The starting design is a 119-residue nanobody (VHH) modelled against holo-[acyl-carrier-protein] synthase from Sutterellaceae. Every structure and effect described here comes from computation, not measurement. Residues are numbered sequentially along each chain, not by an antibody scheme.

Target sequence: MIRGIGCDVVEVSRVADVLGKHGERFVERLLTENERPLYRKRKALGDSHALAFVASRWAVKEAVSKALGTGIAEDVTFQSMEVMHNAKGAPLMLFKDPLKERLMQEGLFVHVSITDEKSVVAAFAVAEQRS

Starting nanobody sequence: QVQLVESGGGLVQAGGTLKLSCAASGSSISSLNMAWYRQAPGKQRELVASISSYDTTKYADSVKGRFTISKDNAENTLYLRMNSLKPEDTAVYYCKAKDPRLPVAEPYWGQGTQVTVSS

Predicted starting complex, target first:
């Protein structure tokens, strides 16, 4: 049963603006400790790769927060959501407590899709309740 | 720049009702997470009620069933309706706003309005 859906669009230029104003503090607030090595790997490939990576994480975390029905609020924070990849390279959403425990108790599973174009990243999320 | 101005505080007898207002300017409250906090003398500031940009509400256990948070997007104003007031509700009440979409956003606070509940 679908409990919610969300989508979000992030312009890469907006990421560049926020990084210019706030520096690495923005990255530290947006990304979990486990996501930061992935960011550094993309930054080593070039600034455009770094900006696209940040845009993707920002967009998907916003989309997930919408699918969960609250936006970024309460136990749904930028640090309680973590985007990794499975063995096939597809995005895999991981959650930290207390959000992780709440989603397990509610039987909620979140599926995401991320797509990008040169200047824009779009992310989609579906919150599914299994019974 | 978001500016928040609280009003509606005052002296009320136990069992009474007050309605607090928080007028916002500089941004639409429809896109913000908003909250009421309170601080009694000698105590730390504590959450009373919150309303997300998705209109999801939360209440402290001590005020559930007595207090109601709401917002009016047309008036750009956050409200707290307080029923069945107790002397323990005596505090300075503060309005808080934060942009939930910006990870580096710092919260905005009002200057507070005094609520005094006499026994």
């Amino acid at each position: 049963m679908i409990r919610g859906i969300g989508c979000d669009v992030v312009e890469v230029s907006r990421v560049a603006d926020v990084l210019g104003k706030h520096g690495e503090r923005f990255v530290e607030r947006l990304l979990t400790e486990n996501e930061r090595p992935l960011y550094r790997k993309r930054k080593a490939l070039g600034d455009s790769h770094a900006l696209a990576f940040v845009a993707s994480r920002w967009a998907v975390k916003e989309a997930v927060s919408k699918a969960l029905g609250t936006g970024i609020a309460e136990d749904v924070t930028f640090q309680s959501m973590e985007v990794m990849h499975n063995a096939k390279g597809a995005p895999l959403m991981l959650f930290k407590d207390p959000l992780k425990e709440r989603l397990m108790q509610e039987g909620l599973f979140v599926h995401v899709s991320i797509t990008d174009e040169k200047s824009v990243v779009a992310a989609f999320a579906v919150a599914e309740q299994r019974s | 720049q978001v500016q928040l101005v609280e009003s509606g505080g005052g002296l009320v007898q136990a069992g009474g009702t007050l309605k607090l207002s928080c007028a916002a300017s500089g941004s639409s409250i429809s896109s913000l997470n908003m909250a009421w906090y309170r601080q009694a003398p000698g105590k730390q500031r504590e959450l009373v009620a919150s309303i997300s940009s998705y209109d999801t509400t939360k209440y402290a256990d001590s005020v559930k069933g007595r207090f109601t948070i709401s917002k009016d997007n047309a008036e750009n104003t956050l409200y707290l309706r307080m029923n069945s007031l107790k002397p323990e509700d005596t505090a300075v009440y503060y309005c808080k706003a934060k942009d939930p979409r910006l990870p580096v956003a710092e919260p905005y606070w009002g200057q507070g309005t005094q609520v005094t509940v006499s026994s």

The nanobody's CDR3 lies against a helical surface of the target. Its Leu102, Pro103 and Val104 cover a largely hydrophobic patch formed by target Val18, His22, Phe26, Leu30, Trp58 and Phe78. On either side, binder Arg101 meets target Trp58 and Glu62, and binder Glu106 forms salt bridges with target Arg25 and Arg29. The target loop from Gly69 to Glu74 is held by the binder's Asn33 (CDR1), Tyr54, Thr56 and Lys58 (CDR2), and Pro100 (CDR3).

Changes always refer to the binder. Each variant is built on and compared with the baseline, the best design up to that point.

## Variant 1: K58Y + P103F

With K58Y + P103F, predicted binding is greatly reduced. In the baseline, binder Lys58 rests on target Glu74. Binder Pro103 nestles among target Phe26, Arg29, Leu30, Trp58 and Phe78, and its backbone hydrogen-bonds to Arg29. The variant cannot be placed reliably on the target, so its contacts are unknown. Phenylalanine may be too large for the proline's site, though the tyrosine could also contribute.

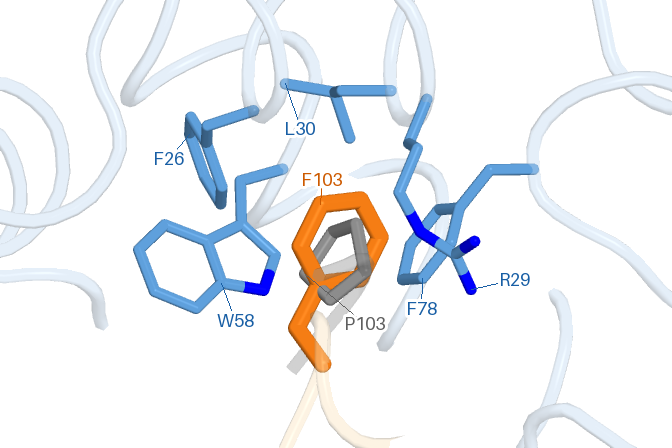
Close-up of P103F with target Phe26, Arg29, Leu30, Trp58 and Phe78, showing the old side chain in gray, the new one in orange and target residues in blue. These views use one predicted model apiece and draw its polar contacts as dashes; the text follows the consensus of the predictions, so the two can differ.

## Variant 2: P100L + P103L

P100L + P103L comes out far behind in the prediction. Binder Pro100 ordinarily lies against target Ile72 and Pro103 in the hydrophobic patch, but the variant has no dependable binding geometry. Leucine keeps both positions nonpolar, so hydrophobicity alone seems insufficient. Losing two backbone-restraining rings may loosen CDR3, although neither change is tested separately.

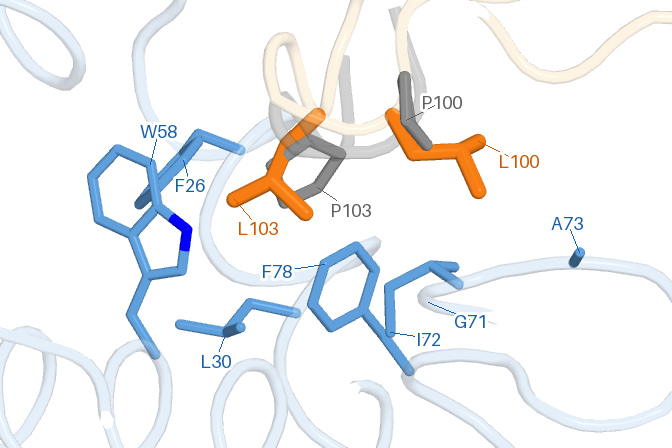
P100L + P103L beside target Phe26, Leu30, Trp58, Ile72 and Phe78.

## Variant 3: S52T + Y54L

S52T + Y54L is predicted to be helpful and becomes the baseline. Binder Thr52, like the serine before it, only grazes target Thr70 and Ala73. At binder position 54, tyrosine spans target Lys66, Gly69, Thr70 and Gly71, whereas leucine touches only Lys66 and Thr70. A smaller aliphatic group may sit more comfortably against the nonpolar parts of those side chains, and threonine's branch may steady CDR2. The gain belongs to the pair, and it comes with a smaller footprint.

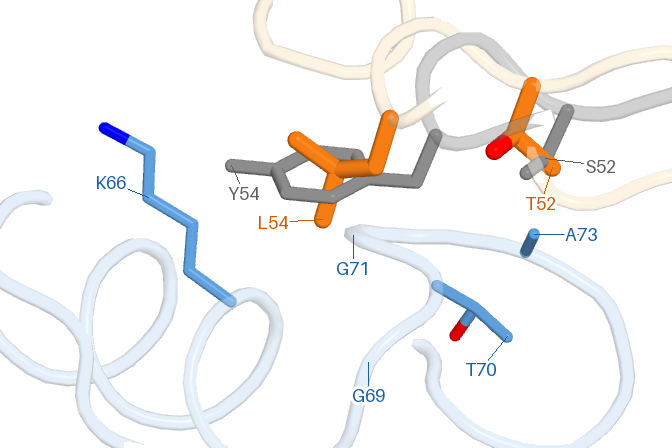
S52T + Y54L with target Lys66, Gly69, Thr70, Gly71 and Ala73.

## Variant 4: S50R

Predicted binding is improved by S50R, which is carried forward. Binder Ser50, in CDR2, makes no lasting contact, while the long, positively charged arginine reaches target Glu74 and forms a salt bridge. Binder Thr56 loses its hydrogen bond to the backbone of target Gly69, a cost that the new charge pair appears to outweigh.

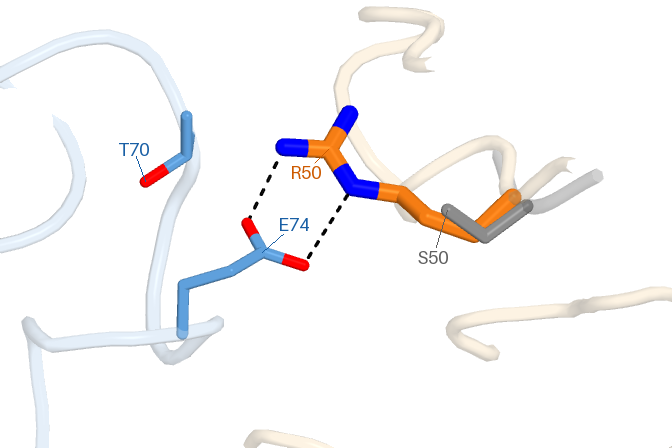
S50R with target Thr70 and Glu74.

## Variant 5: T56Y + R101F

T56Y + R101F is predicted to be very harmful. In the current baseline, binder Thr56 only brushes target Gly69 and Thr70. Binder Arg101 forms salt bridges with target Asp8 and Glu62, despite the like charge of target Arg14 nearby, and its backbone hydrogen-bonds to target Trp58. No trustworthy complex emerges for the variant. Phenylalanine cannot pair with the acidic residues, a plausible cause, but a bulky tyrosine might also crowd the target loop.

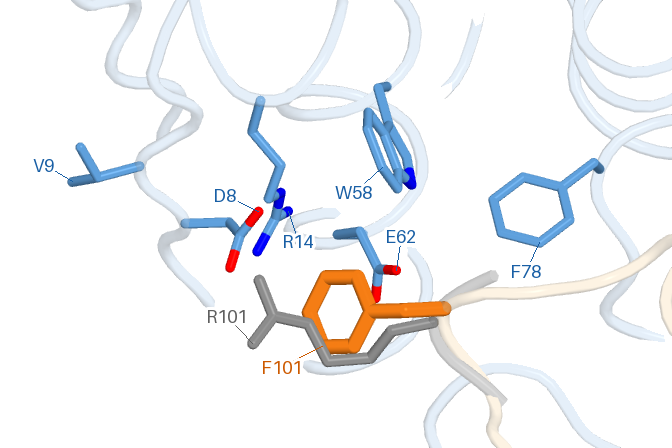
R101F laid onto the baseline pose, with target Asp8, Arg14, Trp58 and Glu62.

## Variant 6: L54T + T56V

L54T + T56V lowers predicted binding sharply. The baseline has binder Leu54 against target Lys66 and Thr70, with binder Thr56 at the fringe of the same loop. The variant's position on the target is uncertain. Threonine may be too short and polar to replace the leucine, while valine removes the hydroxyl at position 56. Either loss, or both, could matter.

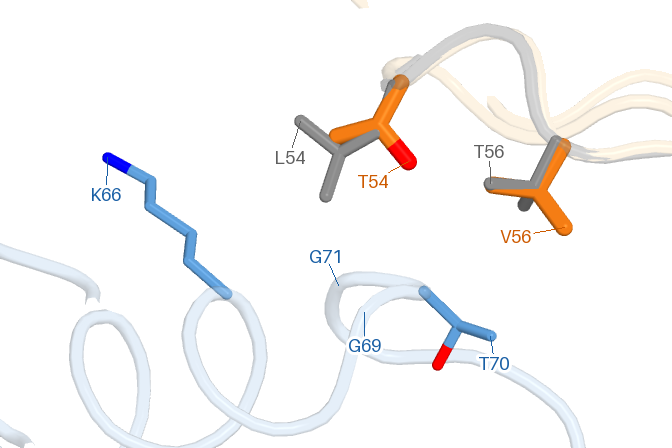
L54T + T56V with target Lys66, Gly69, Thr70 and Gly71.

## Variant 7: L102Y + P103A

The prediction puts L102Y + P103A far behind the baseline. Binder Leu102 normally leans on target Trp58, next to Pro103 in the hydrophobic patch, and the altered nanobody finds no convincing placement. Alanine would fill less of the proline's site and free the backbone, while tyrosine adds a large ring with a polar tip. Their separate effects are unresolved.

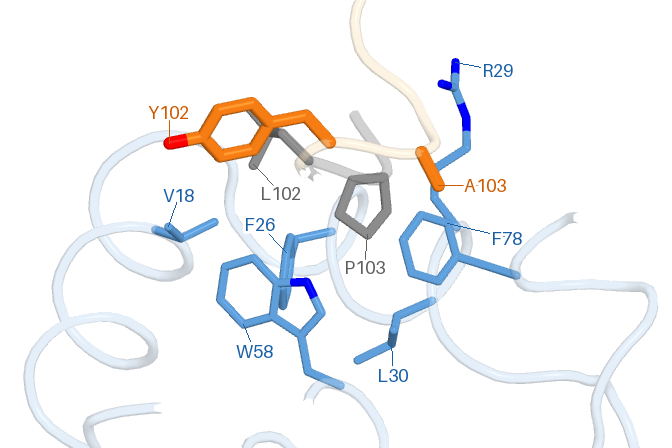
L102Y + P103A superimposed on the baseline pose, with target Val18, Phe26, Leu30, Trp58 and Phe78.

## Variant 8: K58L + P100E

K58L + P100E comes out ahead in the prediction, and both changes enter the baseline. Binder Lys58 has by now only a marginal contact with target Glu74, whereas leucine packs against it. With binder Arg50 already pairing with that glutamate, a second positive charge may be unnecessary. Binder Glu100 lies on target Ile72 as the proline did, presumably through its methylene groups, so proline is dispensable here. Binder Thr52 also gains a hydrogen bond to the backbone of target Thr70, suggesting a closer fit of CDR2 that cannot be assigned to either change alone.

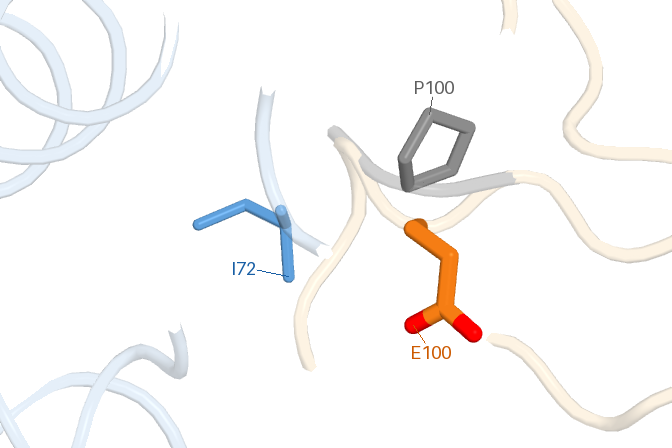
P100E with target Ile72.

## Variant 9: L102S + V104S

Predicted binding falls steeply with L102S + V104S. In the baseline, binder Leu102 covers target Val18 and Trp58, and binder Val104 contacts target His22, Arg25 and Phe26. The model cannot dock the variant with confidence. Small, polar serines probably bury too little of this hydrophobic surface, even with binder Pro103 still between them.

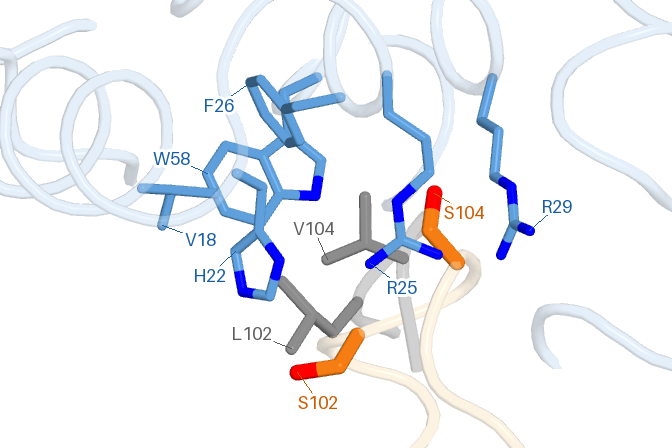
L102S + V104S placed on the baseline pose, with target Val18, His22, Arg25, Phe26 and Trp58.

## Variant 10: R50I

R50I is predicted to be harmful. Binder Ile50 still touches target Glu74, but nonpolar packing replaces the salt bridge. Binder Thr56 regains its hydrogen bond to the backbone of target Gly69 and settles against target Thr70, evidently without making up the difference. This reverses the trade seen with S50R and supports the value of the charge pair.

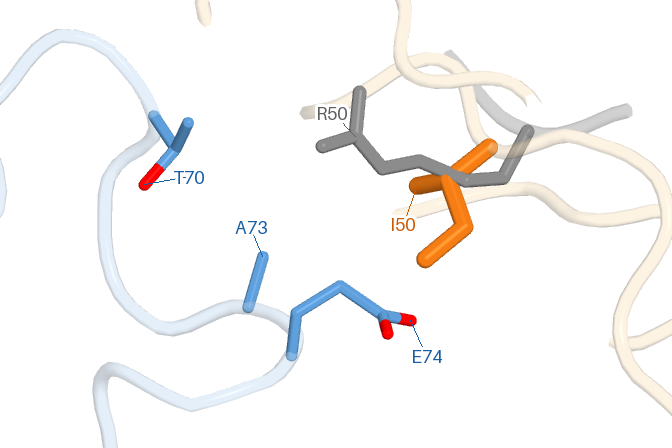
R50I with target Thr70, Ala73 and Glu74.

## Variant 11: R50A

With R50A, predicted binding is strongly reduced. Alanine loses the salt bridge to target Glu74 and keeps no steady contact, although binder Thr56 again recovers its interactions with target Gly69 and Thr70. The series suggests that both reach and charge count at binder position 50: arginine offers both, isoleucine offers some contact, and alanine, like the original serine, is too short.

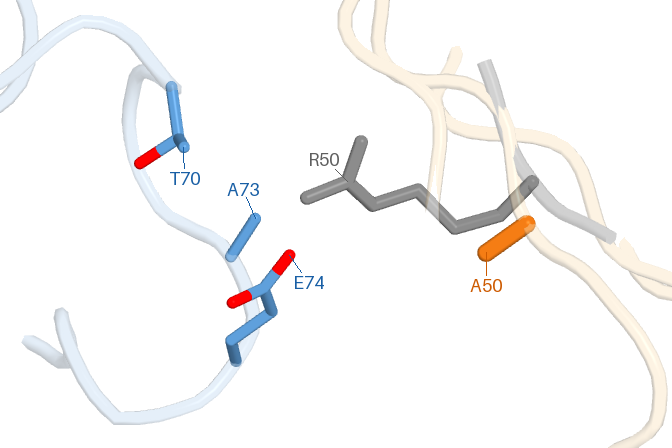
R50A with target Thr70, Ala73 and Glu74.

## Variant 12: P103R + V104P

P103R + V104P trails the baseline by a wide margin in the prediction. Binder Pro103 and Val104 normally share target Phe26 and cover its neighbours, but no credible arrangement is found for the variant. Arginine would bring a positive charge into a hydrophobic site bordered by target Arg29. Moving the proline along by one residue may also bend CDR3 in the wrong place.

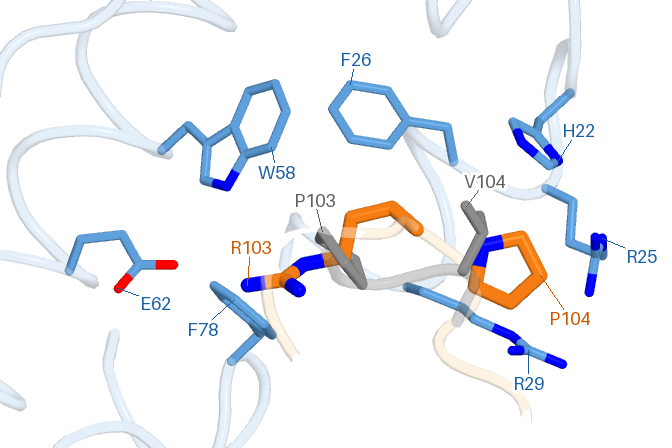
P103R + V104P overlaid on the baseline pose, with target His22, Arg25, Phe26, Arg29, Trp58 and Phe78.

## Variant 13: L102M + V104M

L102M + V104M leaves predicted binding essentially unchanged, and the baseline is retained. Binder Met102 keeps the leucine's contact with target Trp58 but not with Val18. Binder Met104 keeps the valine's contacts with target His22, Arg25 and Phe26 and extends to Arg29. That arginine in turn loses its packing with binder Pro103 and its salt bridge with binder Glu106. Gains and losses appear to cancel, and the contrast with the serine pair suggests that nonpolar bulk matters more here than exact shape.

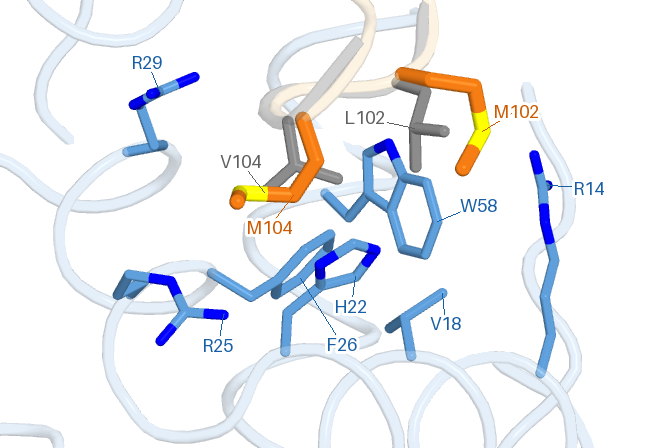
L102M + V104M with target Val18, His22, Arg25, Phe26, Arg29 and Trp58.

## Variant 14: T52S + E100W

T52S + E100W is predicted to be highly harmful. Binder Ser52 preserves the hydrogen bond to the backbone of target Thr70. Binder Trp100 touches target Lys66 and Gly71 as well as the glutamate's partner, Ile72, and binder Thr56 gains packing on target Thr70. These contacts do not explain the decline. The large indole might strain the fit, or the threonine's methyl group might be missed.

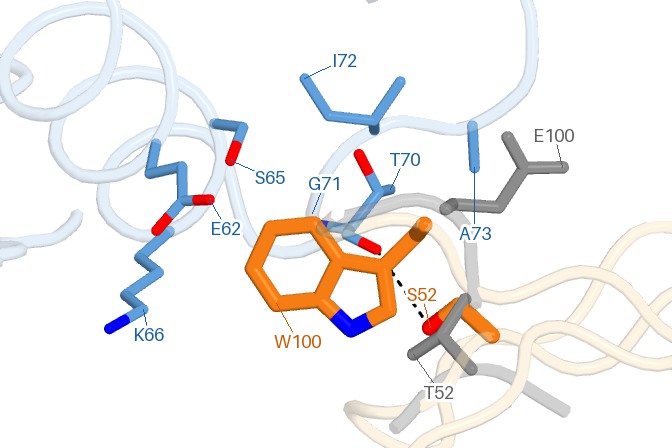
T52S + E100W with target Lys66, Thr70, Gly71 and Ile72.

## Variant 15: R101W + P103S

R101W + P103S causes a large drop in predicted binding. In the baseline, binder Arg101 lies along target Glu62 and hydrogen-bonds through its backbone to target Trp58, while binder Pro103 fills the adjoining hydrophobic site. The variant's binding mode is left undetermined. Tryptophan removes a positive charge beside an acidic residue, and serine gives up the proline's rigidity and nonpolar surface, so both are plausible causes.

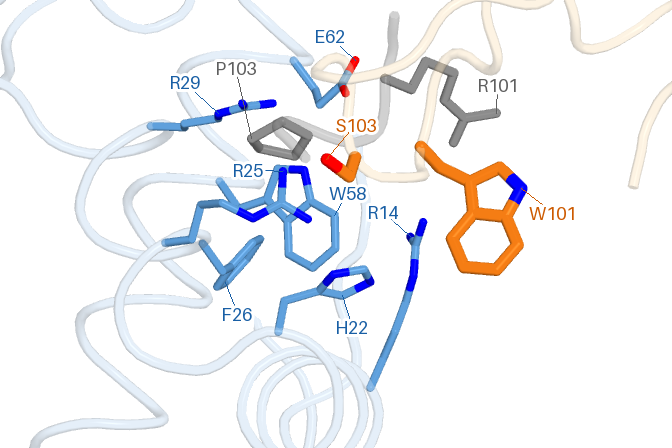
R101W + P103S set onto the baseline pose, with target Phe26, Arg29, Trp58 and Glu62.

## The resulting design

The best design overall is variant 8, which carries S50R + S52T + Y54L + K58L + P100E. Its predicted binding is greatly improved over the start, and its interface is modelled with confidence.

Final nanobody sequence: QVQLVESGGGLVQAGGTLKLSCAASGSSISSLNMAWYRQAPGKQRELVARITSLDTTLYADSVKGRFTISKDNAENTLYLRMNSLKPEDTAVYYCKAKDERLPVAEPYWGQGTQVTVSS

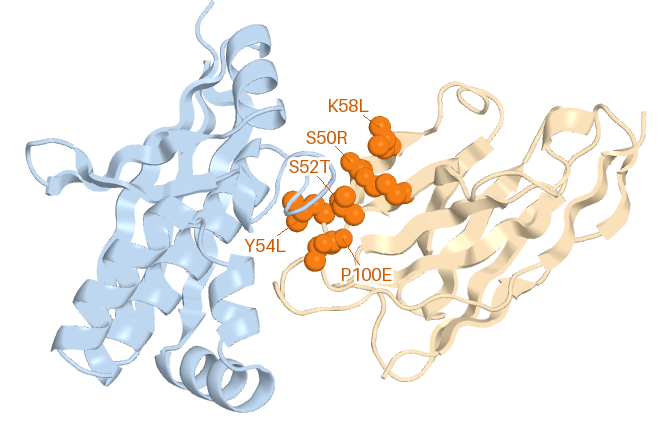
The whole final complex, with the target in pale blue, the binder in pale orange and side chains that differ from the start as orange spheres.

## What the target asks of a binder

On the helical surface, the predictions favor a proline at binder position 103, set among target Phe26, Arg29, Leu30, Trp58 and Phe78, with aliphatic neighbours at 102 and 104. Leucine and valine suit those flanking positions, and a pair of methionines is tolerated. Binder Arg101 beside target Glu62 is best retained, as are the unvaried Glu106, which pairs with target Arg25 and Arg29, and Asn33, which hydrogen-bonds to the backbone of target Ile72. Every variant replacing binder Pro103 or Arg101 falls far behind, although each also carries a second change.

Along the target loop, the clearest preference is for arginine at binder position 50, forming a salt bridge with target Glu74. The other favored binder residues arrived in pairs: Thr52 bonding to the backbone of target Thr70, Leu54 on target Lys66 and Thr70, Leu58 against target Glu74, and Glu100 on target Ile72.

The predictions disfavor short or uncharged side chains at binder position 50, serines at both 102 and 104, and the combination of Thr54 with Val56. They also argue for caution with new aromatic residues: every variant introducing one does much worse, though never as a lone change, and even when the ring makes additional contacts.